Side-chain changes in a minibinder against a bacterial ArsR-type protein

The site on this bacterial HTH arsR-type domain-containing protein poses a problem of mixed chemistry. It is mostly helical, with aromatic and aliphatic side chains lying among charged ones, so a binder has to cover greasy surface without burying charges that lack a partner. The structures and binding effects described here may be plausible, but all are computed and none is measured.

Target sequence: MTTDQLSATFAALADPTRRAILARLATGEASVNELAEPFPVSLQAVSKHLKVLERAGLISRSRTAQWRPCRLEAAPLGDVSAWVERYRRFWEGGFDRMEEHLAELQKGEHDA

Starting sequence of the 94-residue binder: SNYRREAREKGLDLDFVEEFMSKPLEDQAFMIMSLLFRAASLRDETRRALAAGDSATDSRALSEARATFAYVVFFAALLSENSEEEYERTGQPQ

This is the structural model for those sequences.
């Protein structure tokens, strides 16, 4: 997962309507019309949400089936965890160094 | 199942872990990313305070940053397991 893909995933998930759409798709694929029914927004607004989700790789749409149903793609959610694991040691090392620096400052204050 | 034991062994708040586990995958991912940004903010606060020589306030922010990041790591591992199950269920290449 690239940094741009991670950012796209986060941006896609920051909207509660988009999270509700993903939750619905977790129970089965659905057409744009079916996804729009429970929300107080226009079909065009739902289509814009779907474009954001598709760009982030969180849904796919049939290219050939009638009504072009949407389907959940959960793999990018797992990529968030891969990103965290890749950088975990850098974060933990940084905390250790800052703790050492803080202890040096506190020791210097008392010793002076 | 075993996540409760692991959380307890790591000193994590079980009520908070159960809150995470009660959420659908998309909310879990958003929660992880929100916690990551909070940890980054607290880390950056500590960096600024160290540069200014103010040690008394910085220990609290640093401790909170580390604790917050510990949840990020733990939750990310849980999400990885859950998203693999969801990925397999939705019919994408396994």
């Amino acid at each position: 997962m690239t940094t741009d893909q991670l950012s796209a995933t986060f941006a896609a998930l920051a909207d509660p309507t988009r999270r509700a759409i993903l939750a619905r798709l977790a129970t089965g694929e659905a057409s744009v019309n079916e996804l729009a029914e429970p929300f107080p927004v226009s079909l065009q607004a739902v289509s814009k949400h779907l474009k954001v989700l598709e760009r982030a790789g969180l849904i796919s749409r049939s290219r050939t089936a009638q009504w072009r149903p949407c389907r959940l793609e959960a793999a990018p959610l797992g990529d968030v965890s891969a990103w965290v694991e890749r950088y975990r040691r850098f974060w933990e090392g940084g905390f250790d160094r800052m703790e050492e620096h803080l202890a040096e400052l506190q020791k210097g204050e008392h010793d002076a | 199942s075993n996540y409760r034991r692991e959380a307890r062994e790591k000193g994590l708040d079980l009520d908070f872990v159960e809150e995470f586990m009660s959420k659908p995958l998309e909310d879990q991912a958003f929660m992880i990313m929100s916690l990551l940004f909070r940890a980054a903010s607290l880390r950056d606060e500590t960096r600024r305070a160290l540069a200014a020589g103010d040690s008394a306030t910085d220990s609290r922010a640093l401790s909170e940053a580390r604790a917050t990041f510990a949840y990020v790591v733990f939750f990310a591992a849980l999400l990885s397991e859950n998203s693999e199950e969801e990925y397999e269920r939705t019919g994408q290449p396994q």

Each variant is made from and compared with the current lead, initially the starting design.

The first change is A76V, in binder helix 4, where the alanine rests against target S81 and V84. The predicted verdict is strongly destabilizing for binding. No reliable bound arrangement emerges, possibly because a branched side chain needs more room than the helices leave here. The change is dropped.

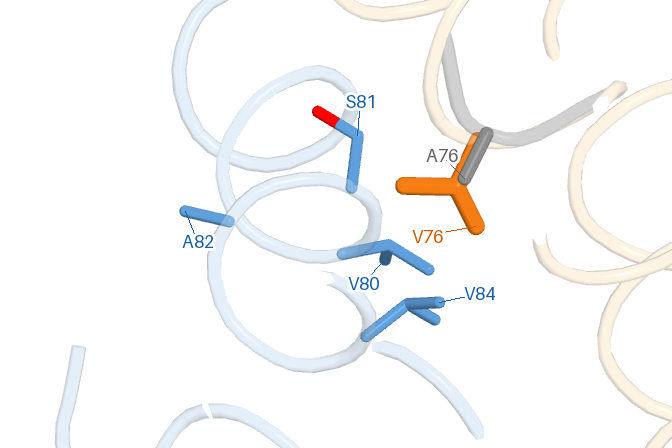
A76V is overlaid on the earlier pose near target S81 and V84, with the old side chain gray, the new one orange and target residues blue. Each close-up shows one of several predicted models, with close polar atoms joined by dashes; the text follows the consensus of the predictions, so the two can differ.

It is through D27W that the binder is next modified, at a helix 3 aspartate that forms a salt bridge with target R19. Predicted affinity falls sharply, and the complex cannot be modelled with confidence. Tryptophan likely costs the charge pairing while adding awkward bulk, and D27 stays.

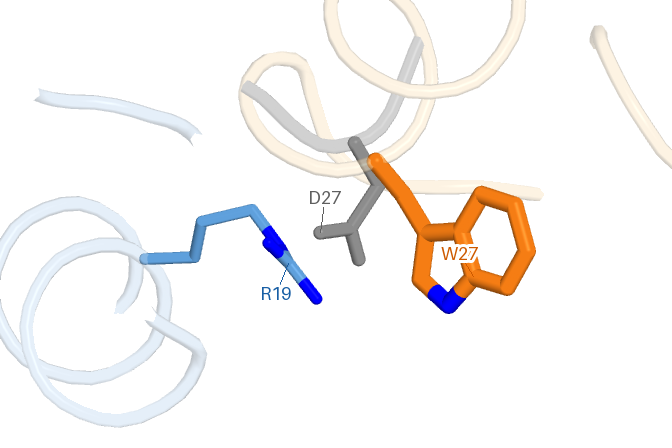
D27W is overlaid on the earlier pose beside target R19.

D27G/F30W alters the same aspartate along with a phenylalanine that lies against target F10, L13, A14 and R19. With this pair, the binder is predicted to bind far less tightly. Its placement becomes uncertain. A lost salt bridge, a helix loosened by glycine or an oversized ring could each be responsible, and neither change is kept.

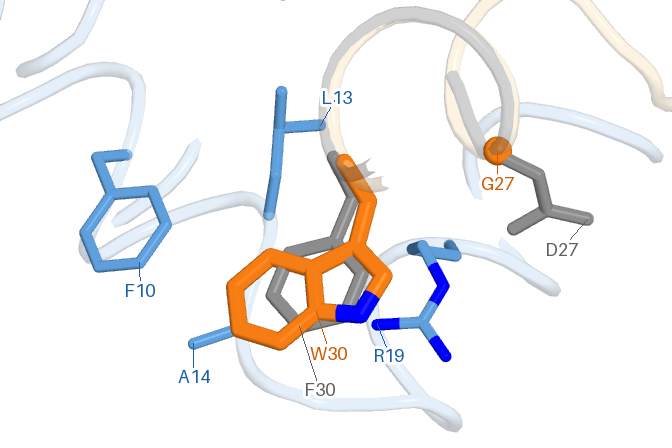
D27G/F30W is overlaid on the earlier pose among target F10, L13, A14 and R19.

The next change is S83L, at a helix 4 serine that only grazes target G78. The computed verdict is stabilizing for binding, and this variant becomes the current lead. The leucine meets target L77, and the backbone of binder A76 gains a hydrogen bond to target S81. A longer, nonpolar side chain probably covers hydrophobic surface that serine cannot reach.

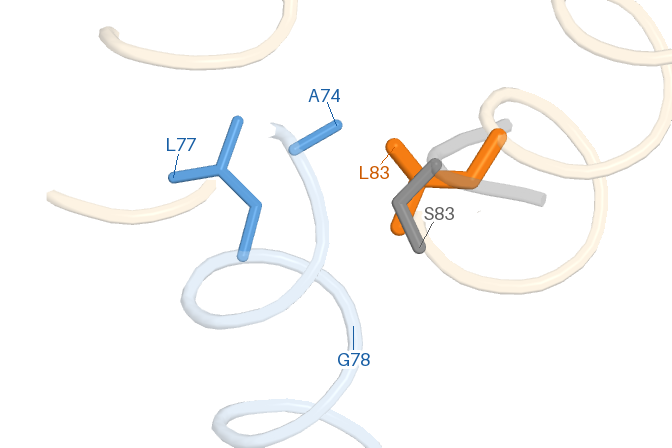
S83L is shown with target A74, L77 and G78.

E26A modifies binder helix 3, where the glutamate lies against target R19, L22 and A23 and hydrogen-bonds to the backbone of A23. Predicted affinity rises greatly, and the change is carried forward. The alanine touches only target L22, so added contact does not explain the gain. Perhaps holding a carboxylate against partly nonpolar surface costs more than its interactions repay.

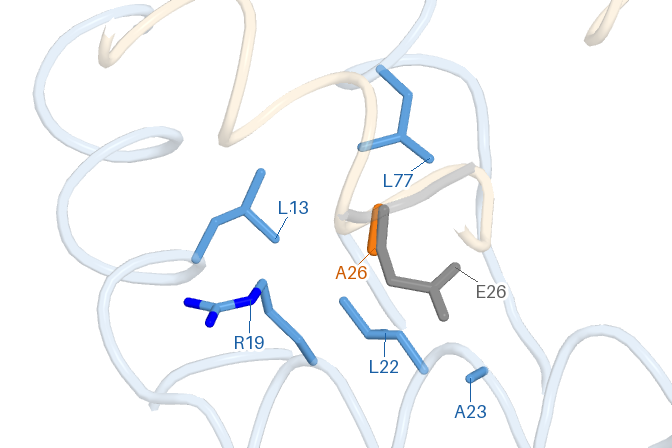
E26A is shown with target R19, L22 and A23.

P24L replaces a binder loop proline that rests on target A23. With it, the binder is expected to bind much less tightly, so the proline stays. There is no dependable model of the new contacts, but proline's rigidity may help to shape the loop leading into helix 3.

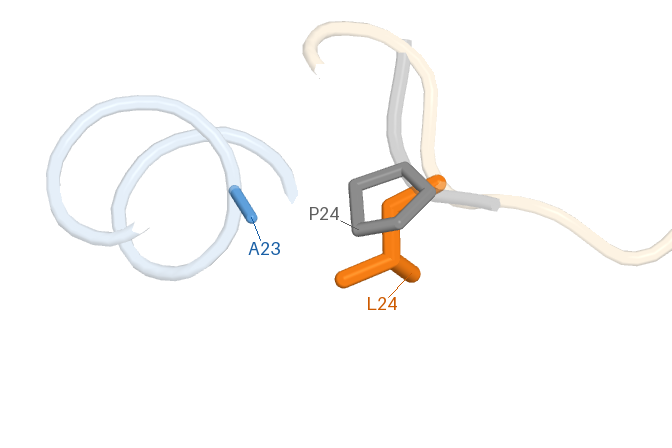
P24L is shown beside target A23.

The change R66W falls on a helix 4 arginine that lies against target F95 and forms salt bridges with target D96 and E99. It is predicted to be strongly destabilizing for binding and is set aside. The tryptophan still touches F95 and E99, while binder D58 replaces binder T57 against target L102. Both salt bridges are gone, suggesting that packing cannot substitute for positive charge here.

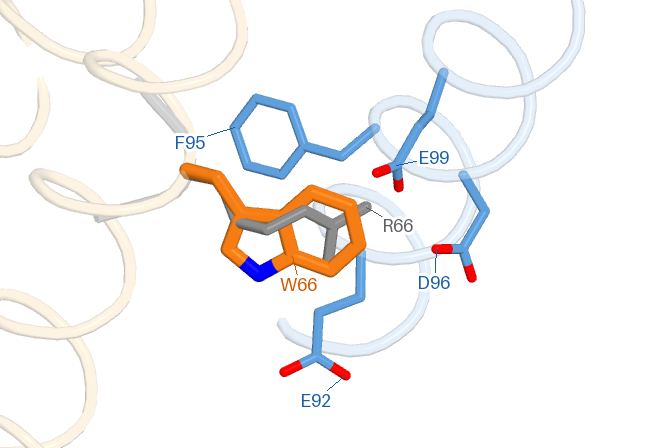
R66W is shown with target F95, D96 and E99.

Through A40W/Q94V, the binder is modified at a helix 3 alanine touching target W91 and at its terminal glutamine, which skims target A75. Modelled affinity falls, and the pair is dropped. The tryptophan still meets W91, the valine brushes target A74, and binder S55 gains contact with target L105. The large ring finds no new partner and may crowd W91, though the two changes cannot be separated.

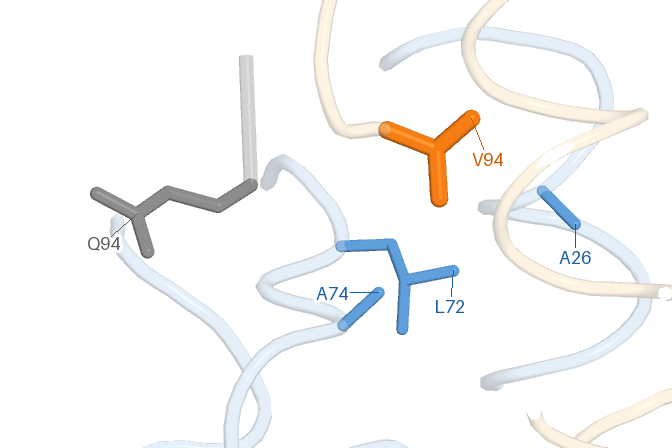
Q94V is shown near target A26, L72 and A74, with the old binder overlaid on the new pose.

S55T changes a binder loop serine in marginal contact with target E109. With it, the binder is predicted to bind about as tightly, and the current lead stands. The threonine lies against E109 and hydrogen-bonds to it, while binder R66 gains a hydrogen bond to the backbone of target F95. Such bonds may do little more than replace bonds to water.

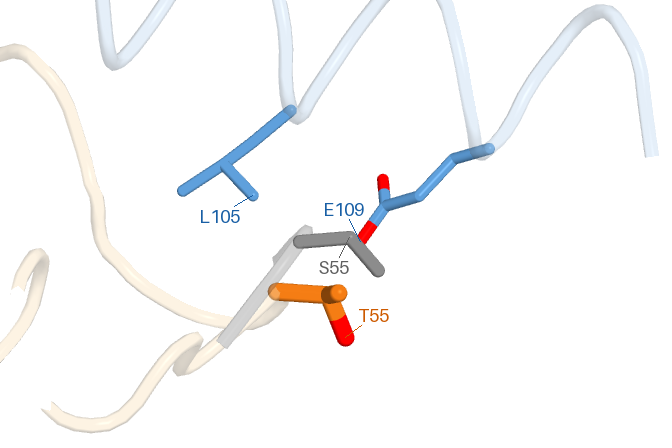
S55T is shown with target L105 and E109.

Next comes A39F, at another helix 3 alanine facing target W91. The computed verdict is strongly destabilizing for binding, and the alanine is retained. No trustworthy complex results, plausibly because a phenyl ring cannot fit where a methyl group already meets the target's tryptophan.

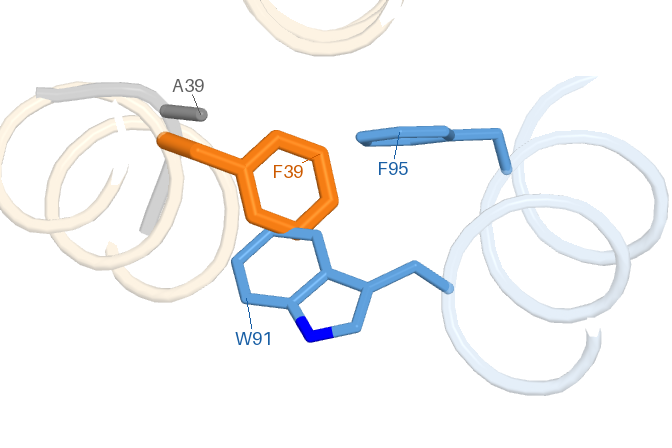
A39F is overlaid on the earlier pose near target W91 and F95.

R43M/V73Y modifies both contacting helices of the binder. The arginine lies along target W91, F95 and M98, and the valine touches target R88. Predicted affinity falls steeply, and neither change is kept. The methionine contacts target G94, F95 and M98 but not W91, and the tyrosine reaches target E85 as well as R88. Binder A39 also loses W91, and binder D58 takes over from T57 at target L102. Poorer coverage of W91 is a plausible cause, though either change could contribute.

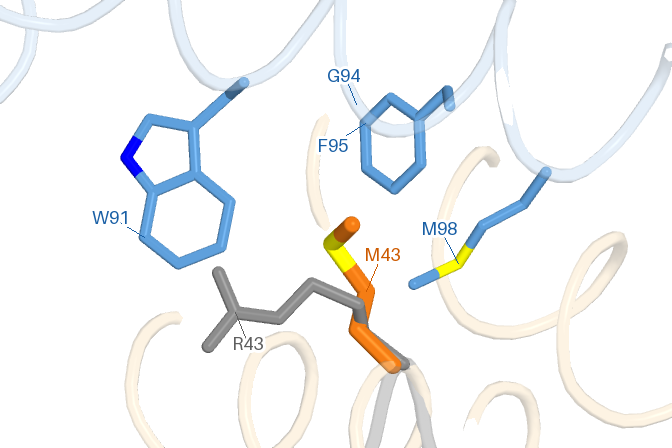
R43M is shown with target W91, G94, F95 and M98.

R66D/Y87V replaces the binder arginine paired with target D96 and E99, plus a helix 4 tyrosine with no consistent target contact. With these, the binder is expected to bind far less tightly, and both are discarded. Its position on the target is unresolved. Repulsion between the new aspartate and the acidic patch is a likely reason, although an effect of Y87V cannot be excluded.

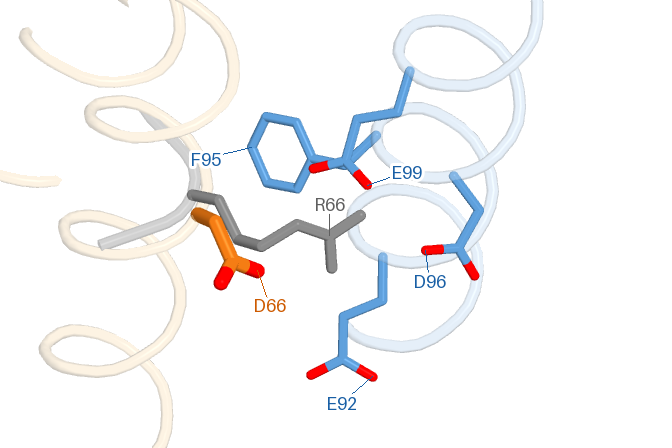
R66D is overlaid on the earlier pose near target E92, F95, D96 and E99.

The single change R66H revisits that salt-bridging arginine. The predicted verdict is strongly destabilizing for binding, so R66 remains. No convincing bound structure is found. Histidine is shorter and mostly uncharged, and all three replacements fit the inference that this position needs a long, positive side chain.

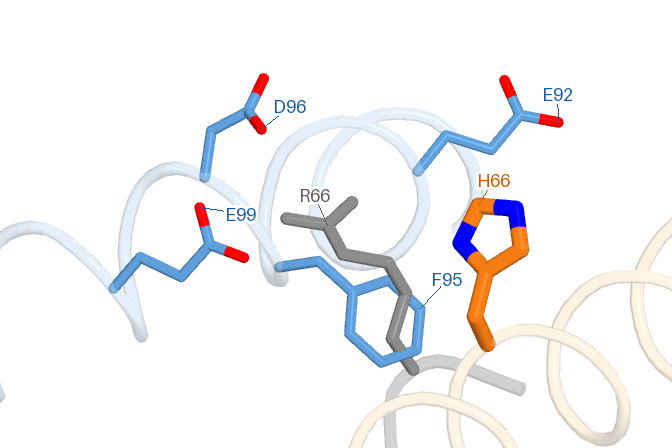
R66H is shown with target E92, F95, D96 and E99.

It is through S80A/E86W that helix 4 is next modified, where the serine and glutamate make only glancing contact with target S81 and A26, respectively. Computed affinity rises, and this variant becomes the current lead. The alanine still hardly meets S81, whereas the tryptophan settles against target A26, L72 and A74 and hydrogen-bonds to the backbone of target A26. An indole offers both a broad nonpolar face and an NH donor, which may suit this patch, but neither change is tested alone.

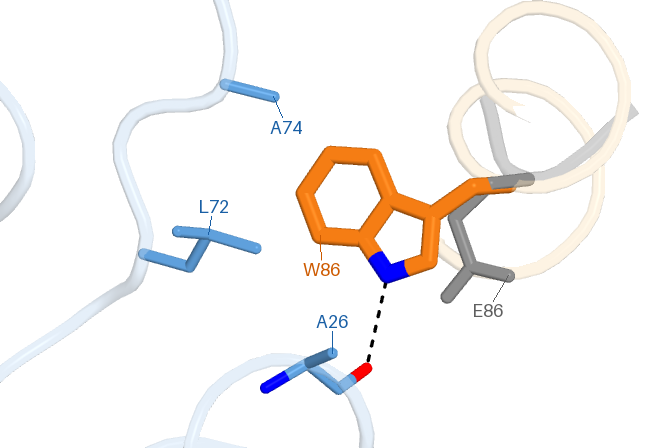
E86W is shown with target A26, L72 and A74.

F37N replaces a helix 3 phenylalanine that leans on target F10. With it, the binder is predicted to bind about as tightly, and the change is not adopted. The asparagine scarcely reaches F10, suggesting that this aromatic contact adds little, perhaps because binder F30 and M33 also cover that residue.

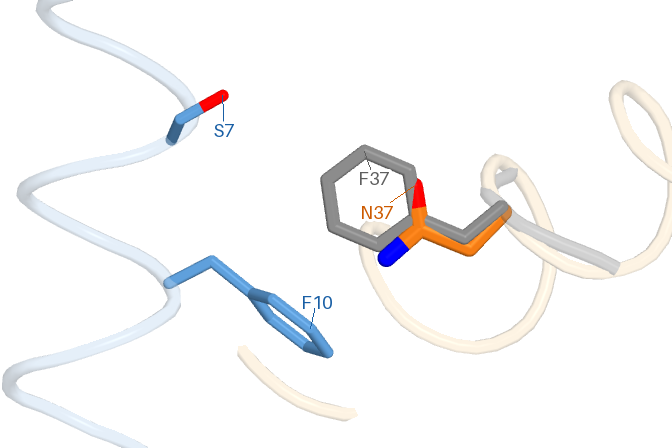
F37N is shown with target S7 and F10.

The change L62M affects a helix 4 leucine touching target F95, M98 and E99. The modelled verdict is neutral for binding, and the leucine stays. The methionine keeps M98 and E99 but loses F95, whose backbone gains a hydrogen bond from binder R66. The two similarly sized nonpolar side chains seem to serve about equally well.

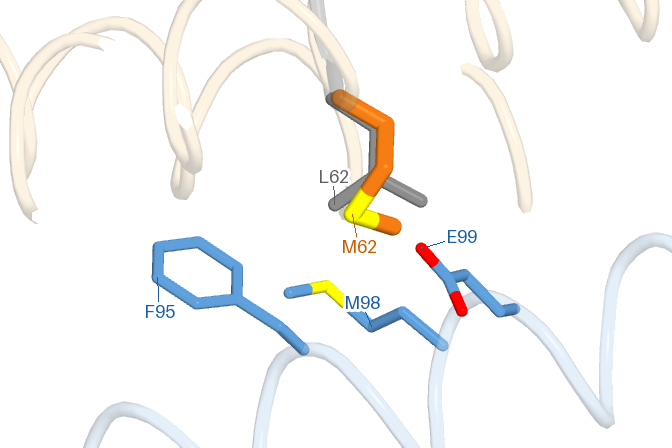
L62M is shown with target F95, M98 and E99.

The best design overall carries E26A/S80A/S83L/E86W and is predicted to bind far better than the start. Its sequence is: SNYRREAREKGLDLDFVEEFMSKPLADQAFMIMSLLFRAASLRDETRRALAAGDSATDSRALSEARATFAYVVFFAALLAENLEEWYERTGQPQ

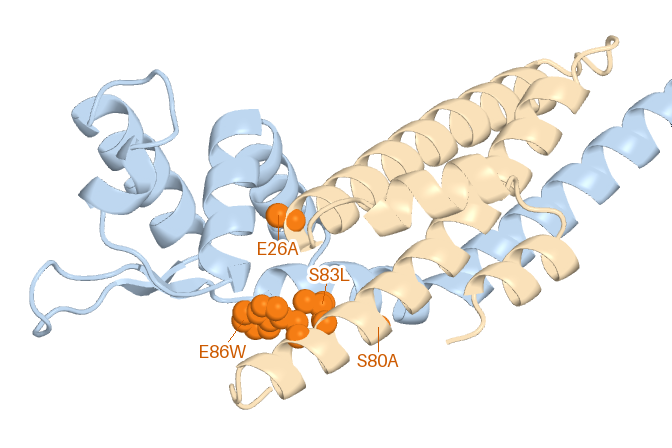
The whole final complex is shown with the target pale blue, the binder pale orange and the side chains that differ from the start as orange spheres.

The predictions favor a binder that lays two largely nonpolar helical faces along this target. Binder F30 and M33 cover the region around target F10, while binder L36, R43, L62 and F69 cover the stretch containing target W91, F95 and M98. Of these, M33, L36 and F69 are never varied, so their roles rest on modelled contacts alone. Charge pairing is favored at binder D27, opposite target R19, and at binder R66, opposite target D96 and E99.

Elsewhere on the binder, the predictions favor alanine at 26, 39 and 76, proline at 24, leucine at 83, and tryptophan at 86 together with alanine at 80. Positions 37, 55 and 62 each tolerate the one alternative tried. The predictions argue against removing either charged anchor, returning glutamate to position 26, or adding bulk where an alanine already meets the target, as at 39, 76 and possibly 40.